# Design review: a minibinder for a histidine triad nucleotide-binding protein

Target, a histidine triad nucleotide-binding protein from Bacteria candidate phyla: MNDEPNNCVFCKIVAGGAITPVRYEDDDIIAVDNLYPDAPVHVIVITKKHLVSLDSLEEADRDLAGKVLLVCKKVAADMHIAENGYRVVTNVGKWGGQAIPHLHFHVLGGAPLSERVGLAVAEEEVPVPAKTTEKST

Starting binder: GEEEPESEDEAFRRRLMEAFREMLRRLARQRYGGDPTEEDVRRLLEEMSDRQREVLMELMMIQYDDREFRRLFRRR

Predicted starting complex, target first:
Amino acid sequence: MNDEPNNCVFCKIVAGGAITPVRYEDDDIIAVDNLYPDAPVHVIVITKKHLVSLDSLEEADRDLAGKVLLVCKKVAADMHIAENGYRVVTNVGKWGGQAIPHLHFHVLGGAPLSERVGLAVAEEEVPVPAKTTEKST
Amino acid sequence: GEEEPESEDEAFRRRLMEAFREMLRRLARQRYGGDPTEEDVRRLLEEMSDRQREVLMELMMIQYDDREFRRLFRRR
């Protein structure tokens, strides 16, 4: 899939397909609002180069990697979340929560963020309330 | 009767269409402000390029699949 640009939704955004507000753009990076935000401010900072994830970075990408972090900082300032604090997240692989195999960073803020990280729990294990078991015939 | 139980395929299509309508209203609110009308949604779709429509559909399907995963796995 990485070698099929027509099948990558983030490559389509890079090519002019953004449908949400663009908060930053230059030759290497575009940042857009997440369509389904998890916080009052939730911006996706996307590398224009199609790299699958953080795991795909090489030494030659050092300047790009540093630039991405500085863009995350600028986006947080422009969105007015720098003073109270924000979170920057990049996910690697399915169990890391990566849904789209194109390197991107979430910038989240505007309200207190949960500190909880952990495993997903299957719903079928929901405890039933204590049931009074009465012996009957 | 004429009232038949909704099949799994029909339920899937209904939830998908509901997600799609919600997505369009969200974008229309962002674009035009206020409480978007059906005409606002139609105008939004007409103004989109083919690439933007592709992005919309792909993001919706990705998010819908993630929602189905979360619906099956409730977090504590």

The structures and binding effects described here, however plausible, are computed predictions and were not measured.

## The binder's flanks and the approach to target K12

The first mutant carried R74I, a binder substitution predicted to leave affinity essentially as it was. R74, late in helix 3, had only grazed target V121, A122 and E123, and isoleucine found no lasting partner. The starting design remained the template.

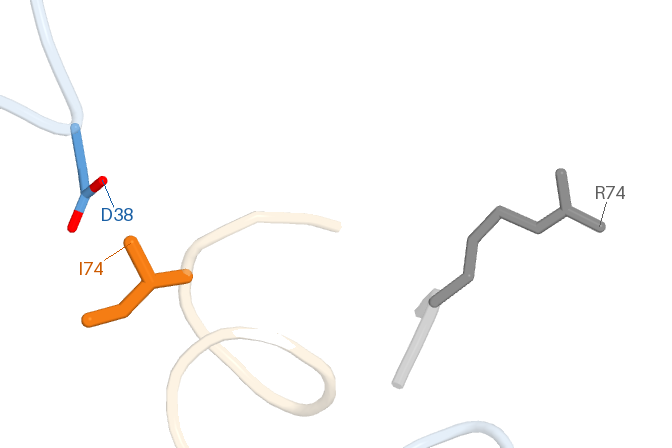
R74I near target D38, with the old binder laid onto the new pose; in the close-ups the old side chain is gray, the new one orange and target residues blue. Only one of the repeated predictions is pictured each time, with dashes for its possible hydrogen bonds; the text counts only contacts that most of the models share.

A19V left the binder's predicted hold on the target tighter, and it entered the template. Valine, like alanine, only brushed target Y36 from helix 1, so its own contacts did not explain the gain. Elsewhere, binder R26 came to lie against target L35 and hydrogen-bond to its backbone, binder L59 moved from target L35 to I19, and binder E54 lost its salt bridge to target K12. The larger side chain may have acted indirectly, by adjusting how the helices sat.

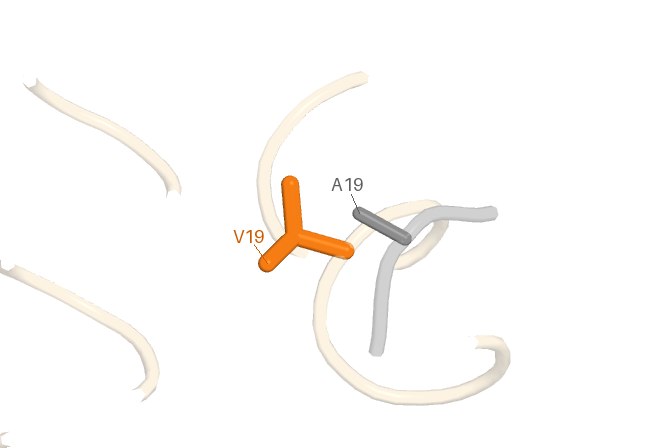
A19V, with no target residue close enough to be drawn.

Next came M48K/E54Y, which tended to worsen modelled binding and was dropped. M48, in the loop before helix 3, had rested on target I19, which lysine scarcely reached. Tyrosine made fuller contact with target K12 than E54 had. Putting a charge beside the hydrophobic target I19 was a plausible cost, though neither substitution was tested alone.

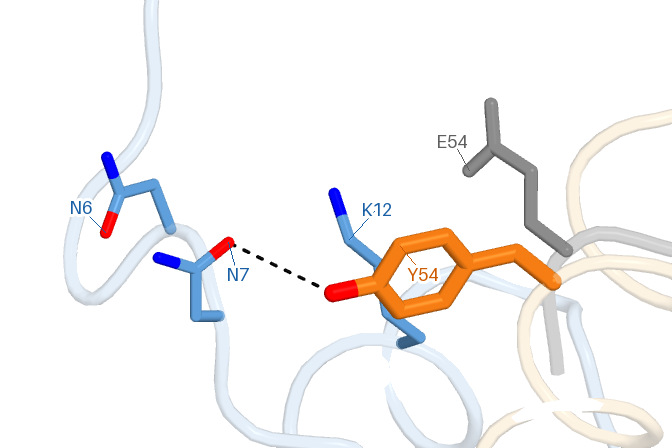
E54Y with target N6, N7 and K12.

When the binder carried E22P/E58D/I62M/R67K, its predicted affinity fell, and the template was kept. Positions 22 and 67 lost their faint contacts with target Y36. D58 retained the salt bridge to target K12 with less packing, and M62 kept target I100 but not M1. The binder also settled differently, drawing its R26 away from target L35 and Y36. Proline may have disturbed helix 1, since it lacks the backbone NH that a helix needs, but its effect was not isolated.

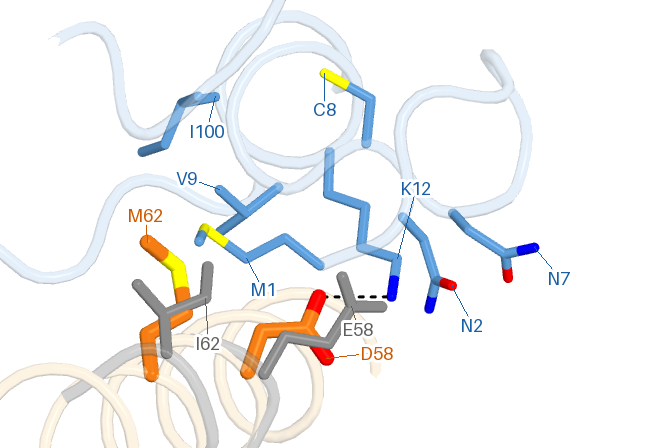
E58D and I62M with target residues including M1, V9, K12 and I100.

For L27W/R51Y/E54L/L56K, the prediction was much weaker binding than the template's, and the mutant was discarded. No reliable complex emerged, leaving only the old contacts to interpret. Binder L27 had lain against target I19 and L35, L56 against target I19, and R51 along target A15–G17, while E54 was marginal. A bulky ring and a charge on that greasy patch probably fitted poorly.

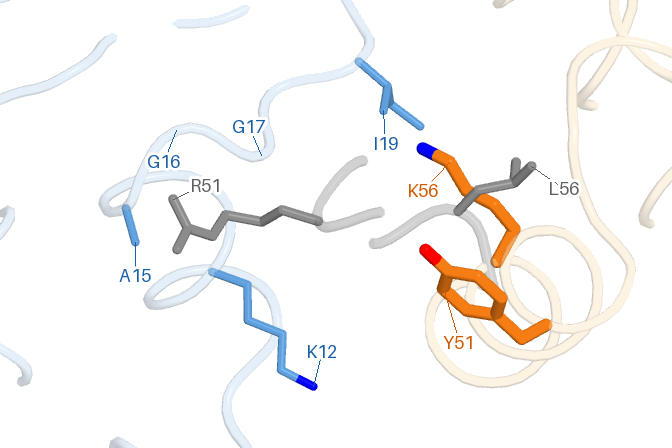
R51Y and L56K, laid onto the earlier design's pose, with target K12, A15, G16, G17 and I19.

## The target's loops around L35, I100 and G17

R26A was predicted to weaken affinity and was not kept. From helix 1, the arginine had covered target L35 and Y36 and hydrogen-bonded to the L35 backbone; alanine retained only a contact with L35. A new backbone hydrogen bond from binder M23 to target Y36 and a restored salt bridge from binder E54 to target K12 did not compensate. This single substitution suggested that the loop rewards a long side chain able to lie along it.

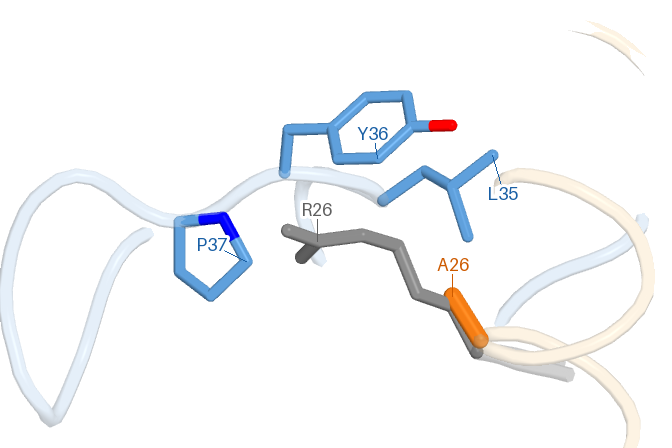
R26A with target L35, Y36 and P37.

I62R left the modelled hold about as it was, so the template stood. The isoleucine in helix 3 had touched target M1 and I100. Arginine kept I100, presumably through its aliphatic stem, and added a hydrogen bond to the backbone of target A99, while binder E58 lost its packing against target K12. The gains and losses may simply have balanced.

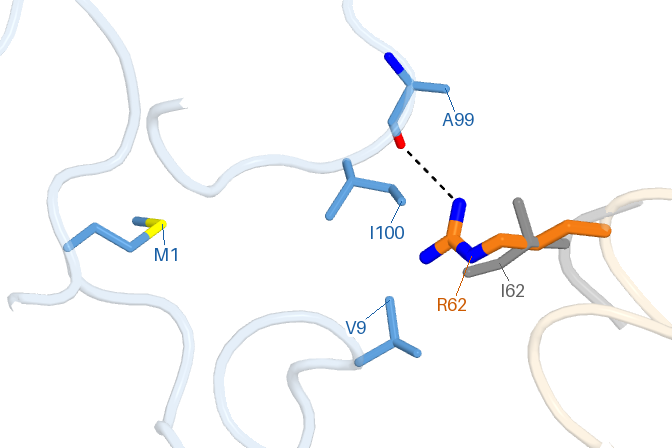
I62R with target M1, V9, A99 and I100.

E54K/R67K tended to leave predicted binding alone and was not adopted. K54 lay against target K12 despite their like charges, and K67 gave up the arginine's glancing contact with target Y36. Neither original residue had been much engaged in this template, which probably explained the tolerance.

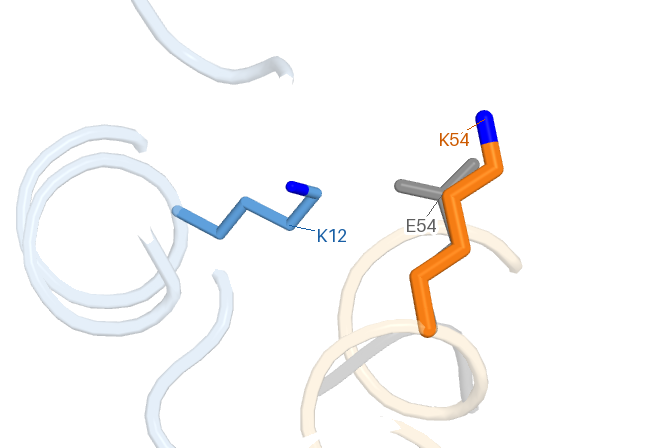
E54K with target K12.

With R26F/Q30K/R51W/Q52W on the binder, expected affinity fell steeply, and the mutant was rejected. It could not be placed on the target with any certainty. Binder R26, R51 and Q52 had hydrogen-bonded to the target backbone at L35, A15 and A18 respectively, and Q30 had rested on target P21. Large rings may have been unable to match that close polar fit, though the blame could not be apportioned.

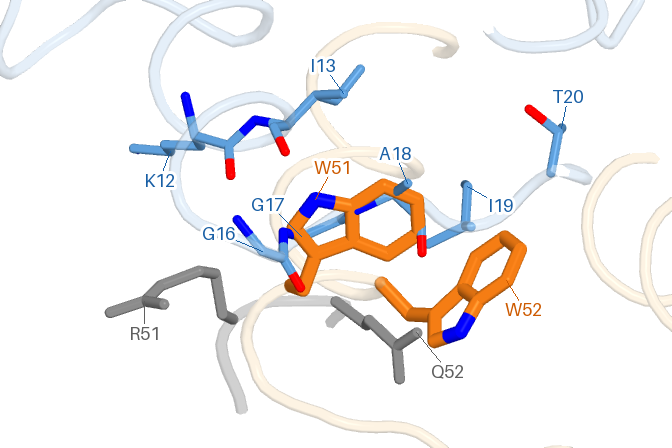
R51W and Q52W, laid onto the earlier design's pose, with target K12, I13 and G16–T20.

## Helix 3 along the target's V9–I19 stretch

The computed verdict on R51L/E58D was improved binding, and this mutant became the template. Leucine gave up the hydrogen bond to the backbone of target A15, but still covered A15–G17 and added contact with target K12. D58 kept its contact with target V9 and its salt bridge to K12, and binder E54 regained its own bridge to that lysine. Removing a positive charge near target K12 may have helped the acids engage it, although the credit belonged to the pair of substitutions.

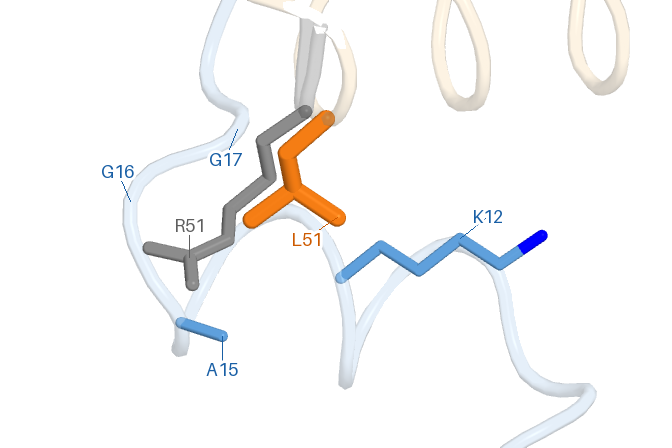
R51L with target K12, A15, G16 and G17.

M23F/R26Y/V55F/L59W was predicted to weaken affinity severely and went no further. The modelling gave no trustworthy arrangement of the two chains. Binder V55 had nestled among target V9, K12, I13, G17 and I19, with L59 beside it on V9 and I19, while binder M23 and R26 had covered target L35 and Y36. Aromatic rings at all these closely fitted positions probably demanded more room than the surface offered.

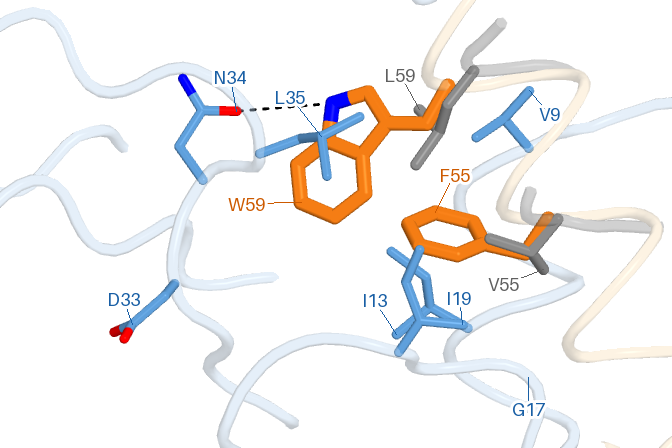
V55F and L59W with target V9, I13, G17, I19 and D33–L35.

## Around target Y36

F20Y/E22R/D66I/R67N left the predicted hold tighter than the template's, and all of these substitutions were carried forward. R22 lay against target Y36, which the glutamate had merely skimmed, and N67 hydrogen-bonded to the same tyrosine from helix 3. I66 reached target A99, whereas position 20 stayed clear of the target. Binder R26 moved from target Y36 to P37, binder L59 left target I19, and binder R70 formed a salt bridge with target D38. Engaging the tyrosine from both helices and removing acids near target D38 were plausible contributors, but neither was isolated.

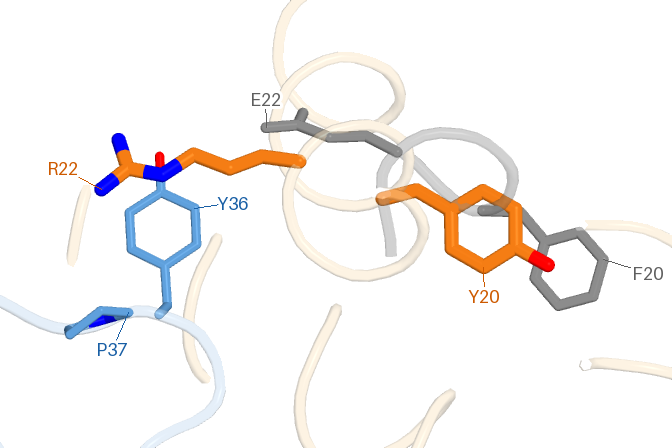
E22R and F20Y with target Y36 and P37.

M23T/R26D/V55I/L56H greatly worsened modelled binding and was set aside. T23 still touched target L35 and Y36, even adding a hydrogen bond to the latter, and I55 kept the valine's partners. However, D26 lost target L35 and P37, and H56 only skirted target I19 and L35. The binder changed position, and its R22 and N67 disengaged from target Y36. The short residue at 26 echoed R26A, and a polar ring at 56 probably suited target I19 less well than leucine.

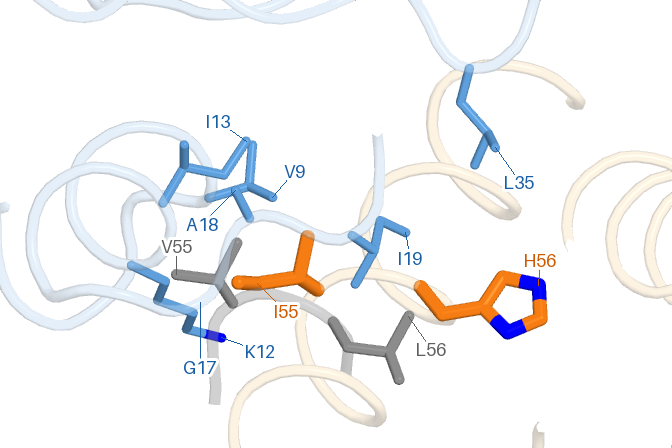
V55I and L56H with target residues including V9, I13, I19 and L35.

Given E39D/R74A, the binder's predicted affinity held steady, and the template was unchanged. Position 39, in helix 2, stayed away from the target with either acid. R74 had no persistent partner in this template, and alanine came only fleetingly near target E125. As with R74I, the end of helix 3 seemed to matter little.

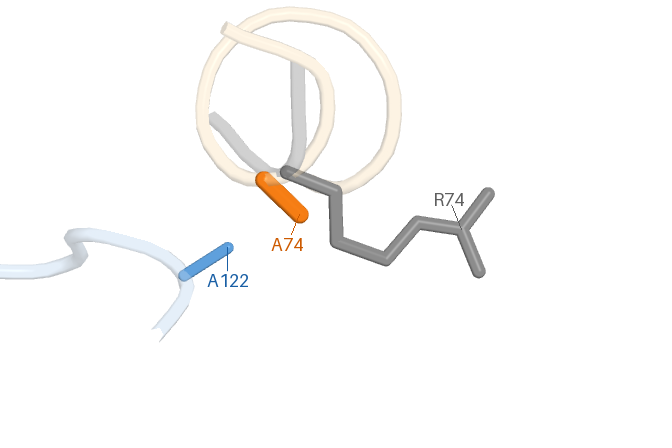
R74A with target A122.

For M23V, the computed call was weaker binding, so methionine stayed. Valine still touched target L35 and Y36, but its neighbours suffered: binder R22 lost target Y36, and binder R26 lost target L35 and P37. Binder L59 picked up target L35 without making up the difference. The long, flexible methionine may have seated helix 1 against this loop in a way that short, branched residues such as valine and threonine could not.

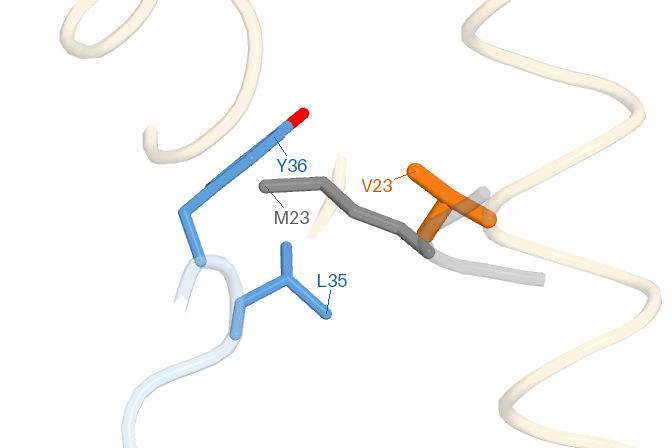
M23V with target L35 and Y36.

## The rim and the patch around target I19

D35G/F69R was predicted to leave affinity roughly unchanged and was not retained. Neither the binder's loop position 35 nor its helix 3 position 69 engaged the target, before or after. Binder L27 gained a contact with target T20, with no evident benefit.

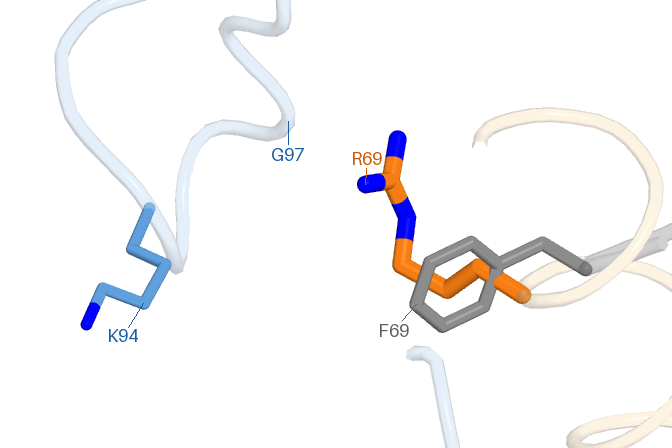
F69R with target K94 and G97.

E54D/I62V left the expected hold much as before, and the template stayed. The shorter D54 lost the salt bridge to target K12, and V62 kept target I100 while losing V9. Together with E54K/R67K and I62R, this suggested that both binder positions were forgiving, perhaps because they lay at the edge of the interface.

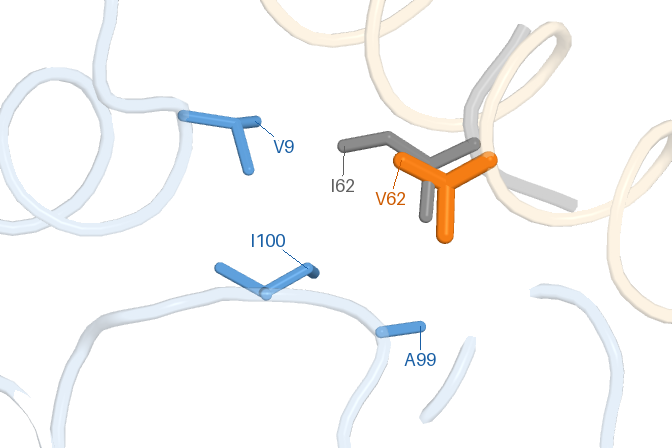
I62V with target V9, A99 and I100.

M57F made little difference to modelled binding and was also left out. Although position 57 sat between the contacting binder residues L56 and D58, neither methionine nor phenylalanine engaged the target. The turn of the helix presumably pointed it elsewhere.

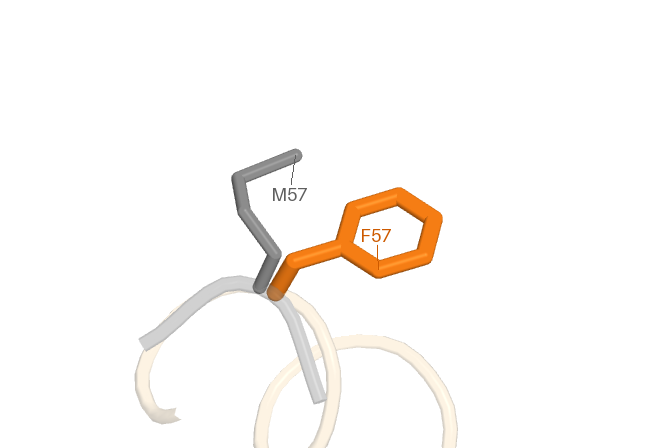
M57F, with no target residue near enough to be drawn.

When the binder carried M23R/L27F/Q30L/L56G, its predicted affinity dropped sharply, and the template was kept. No dependable binding mode was found. Binder M23, L27 and L56 had together covered target I19, L35 and Y36, with Q30 on target P21. Adding a charge, enlarging one leucine and removing another's side chain probably dismantled this hydrophobic patch, and glycine may also have destabilized helix 3.

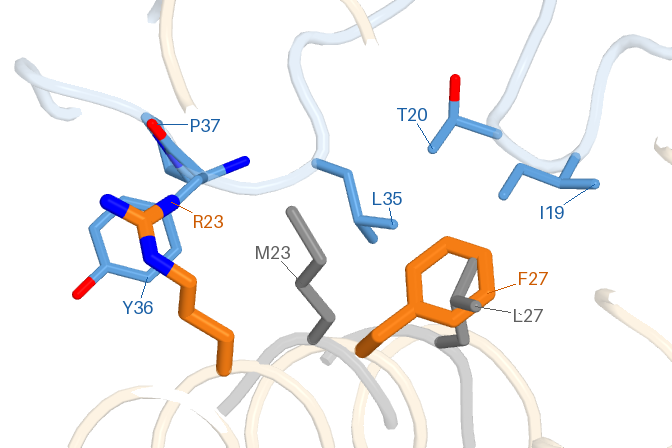
L27F and M23R, laid onto the earlier design's pose, with target I19, T20, L35, Y36 and P37.

## What this target wants from a binder

The best design combined A19V, R51L/E58D and F20Y/E22R/D66I/R67N. It was predicted to bind far better than the starting design, with a confidently modelled interface.

Final binder: GEEEPESEDEAFRRRLMEVYRRMLRRLARQRYGGDPTEEDVRRLLEEMSDLQREVLMDLMMIQYDINEFRRLFRRR

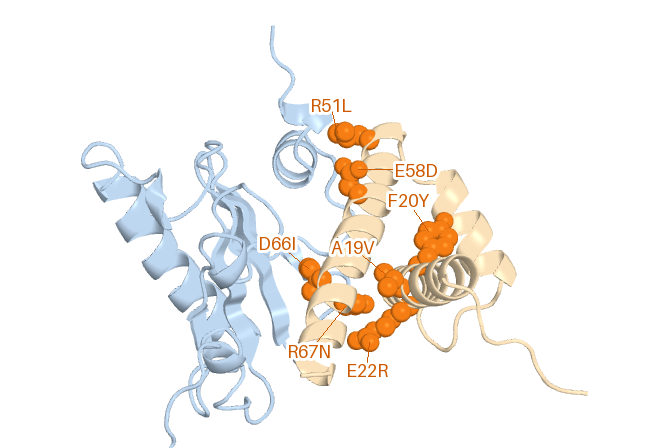
The final complex, with the target pale blue, the binder pale orange and the side chains that differ from the start as orange spheres.

The predictions favored a core of modest aliphatic side chains, with binder L27, V55, L56 and L59 covering target V9, I13, I19 and L35. Beside it, binder Q52 hydrogen-bonded to the backbone of target A18, and Q30 rested on target P21. These positions were changed only in groups, so their individual preferences remained inferences.

The clearest single-substitution evidence lay at the target's L35–P37 loop, where the predictions preferred the long binder residues M23 and R26 to shorter ones, and valine to alanine at binder position 19. As a set, they also favored R22 and the polar N67 flanking target Y36, with the hydrophobic I66 on target A99, an arrangement that let binder R70 pair with target D38. Around target K12, they favored leucine at binder position 51 together with aspartate at 58.

Binder positions 54 and 62 tolerated several side chains, and the changes tried at 35, 39, 57, 69 and 74 had little computed effect. The predictions argued against shortening binder residues 23 or 26 and, less directly, against crowding the core with aromatic rings or putting charged residues, polar rings or glycine against target I19.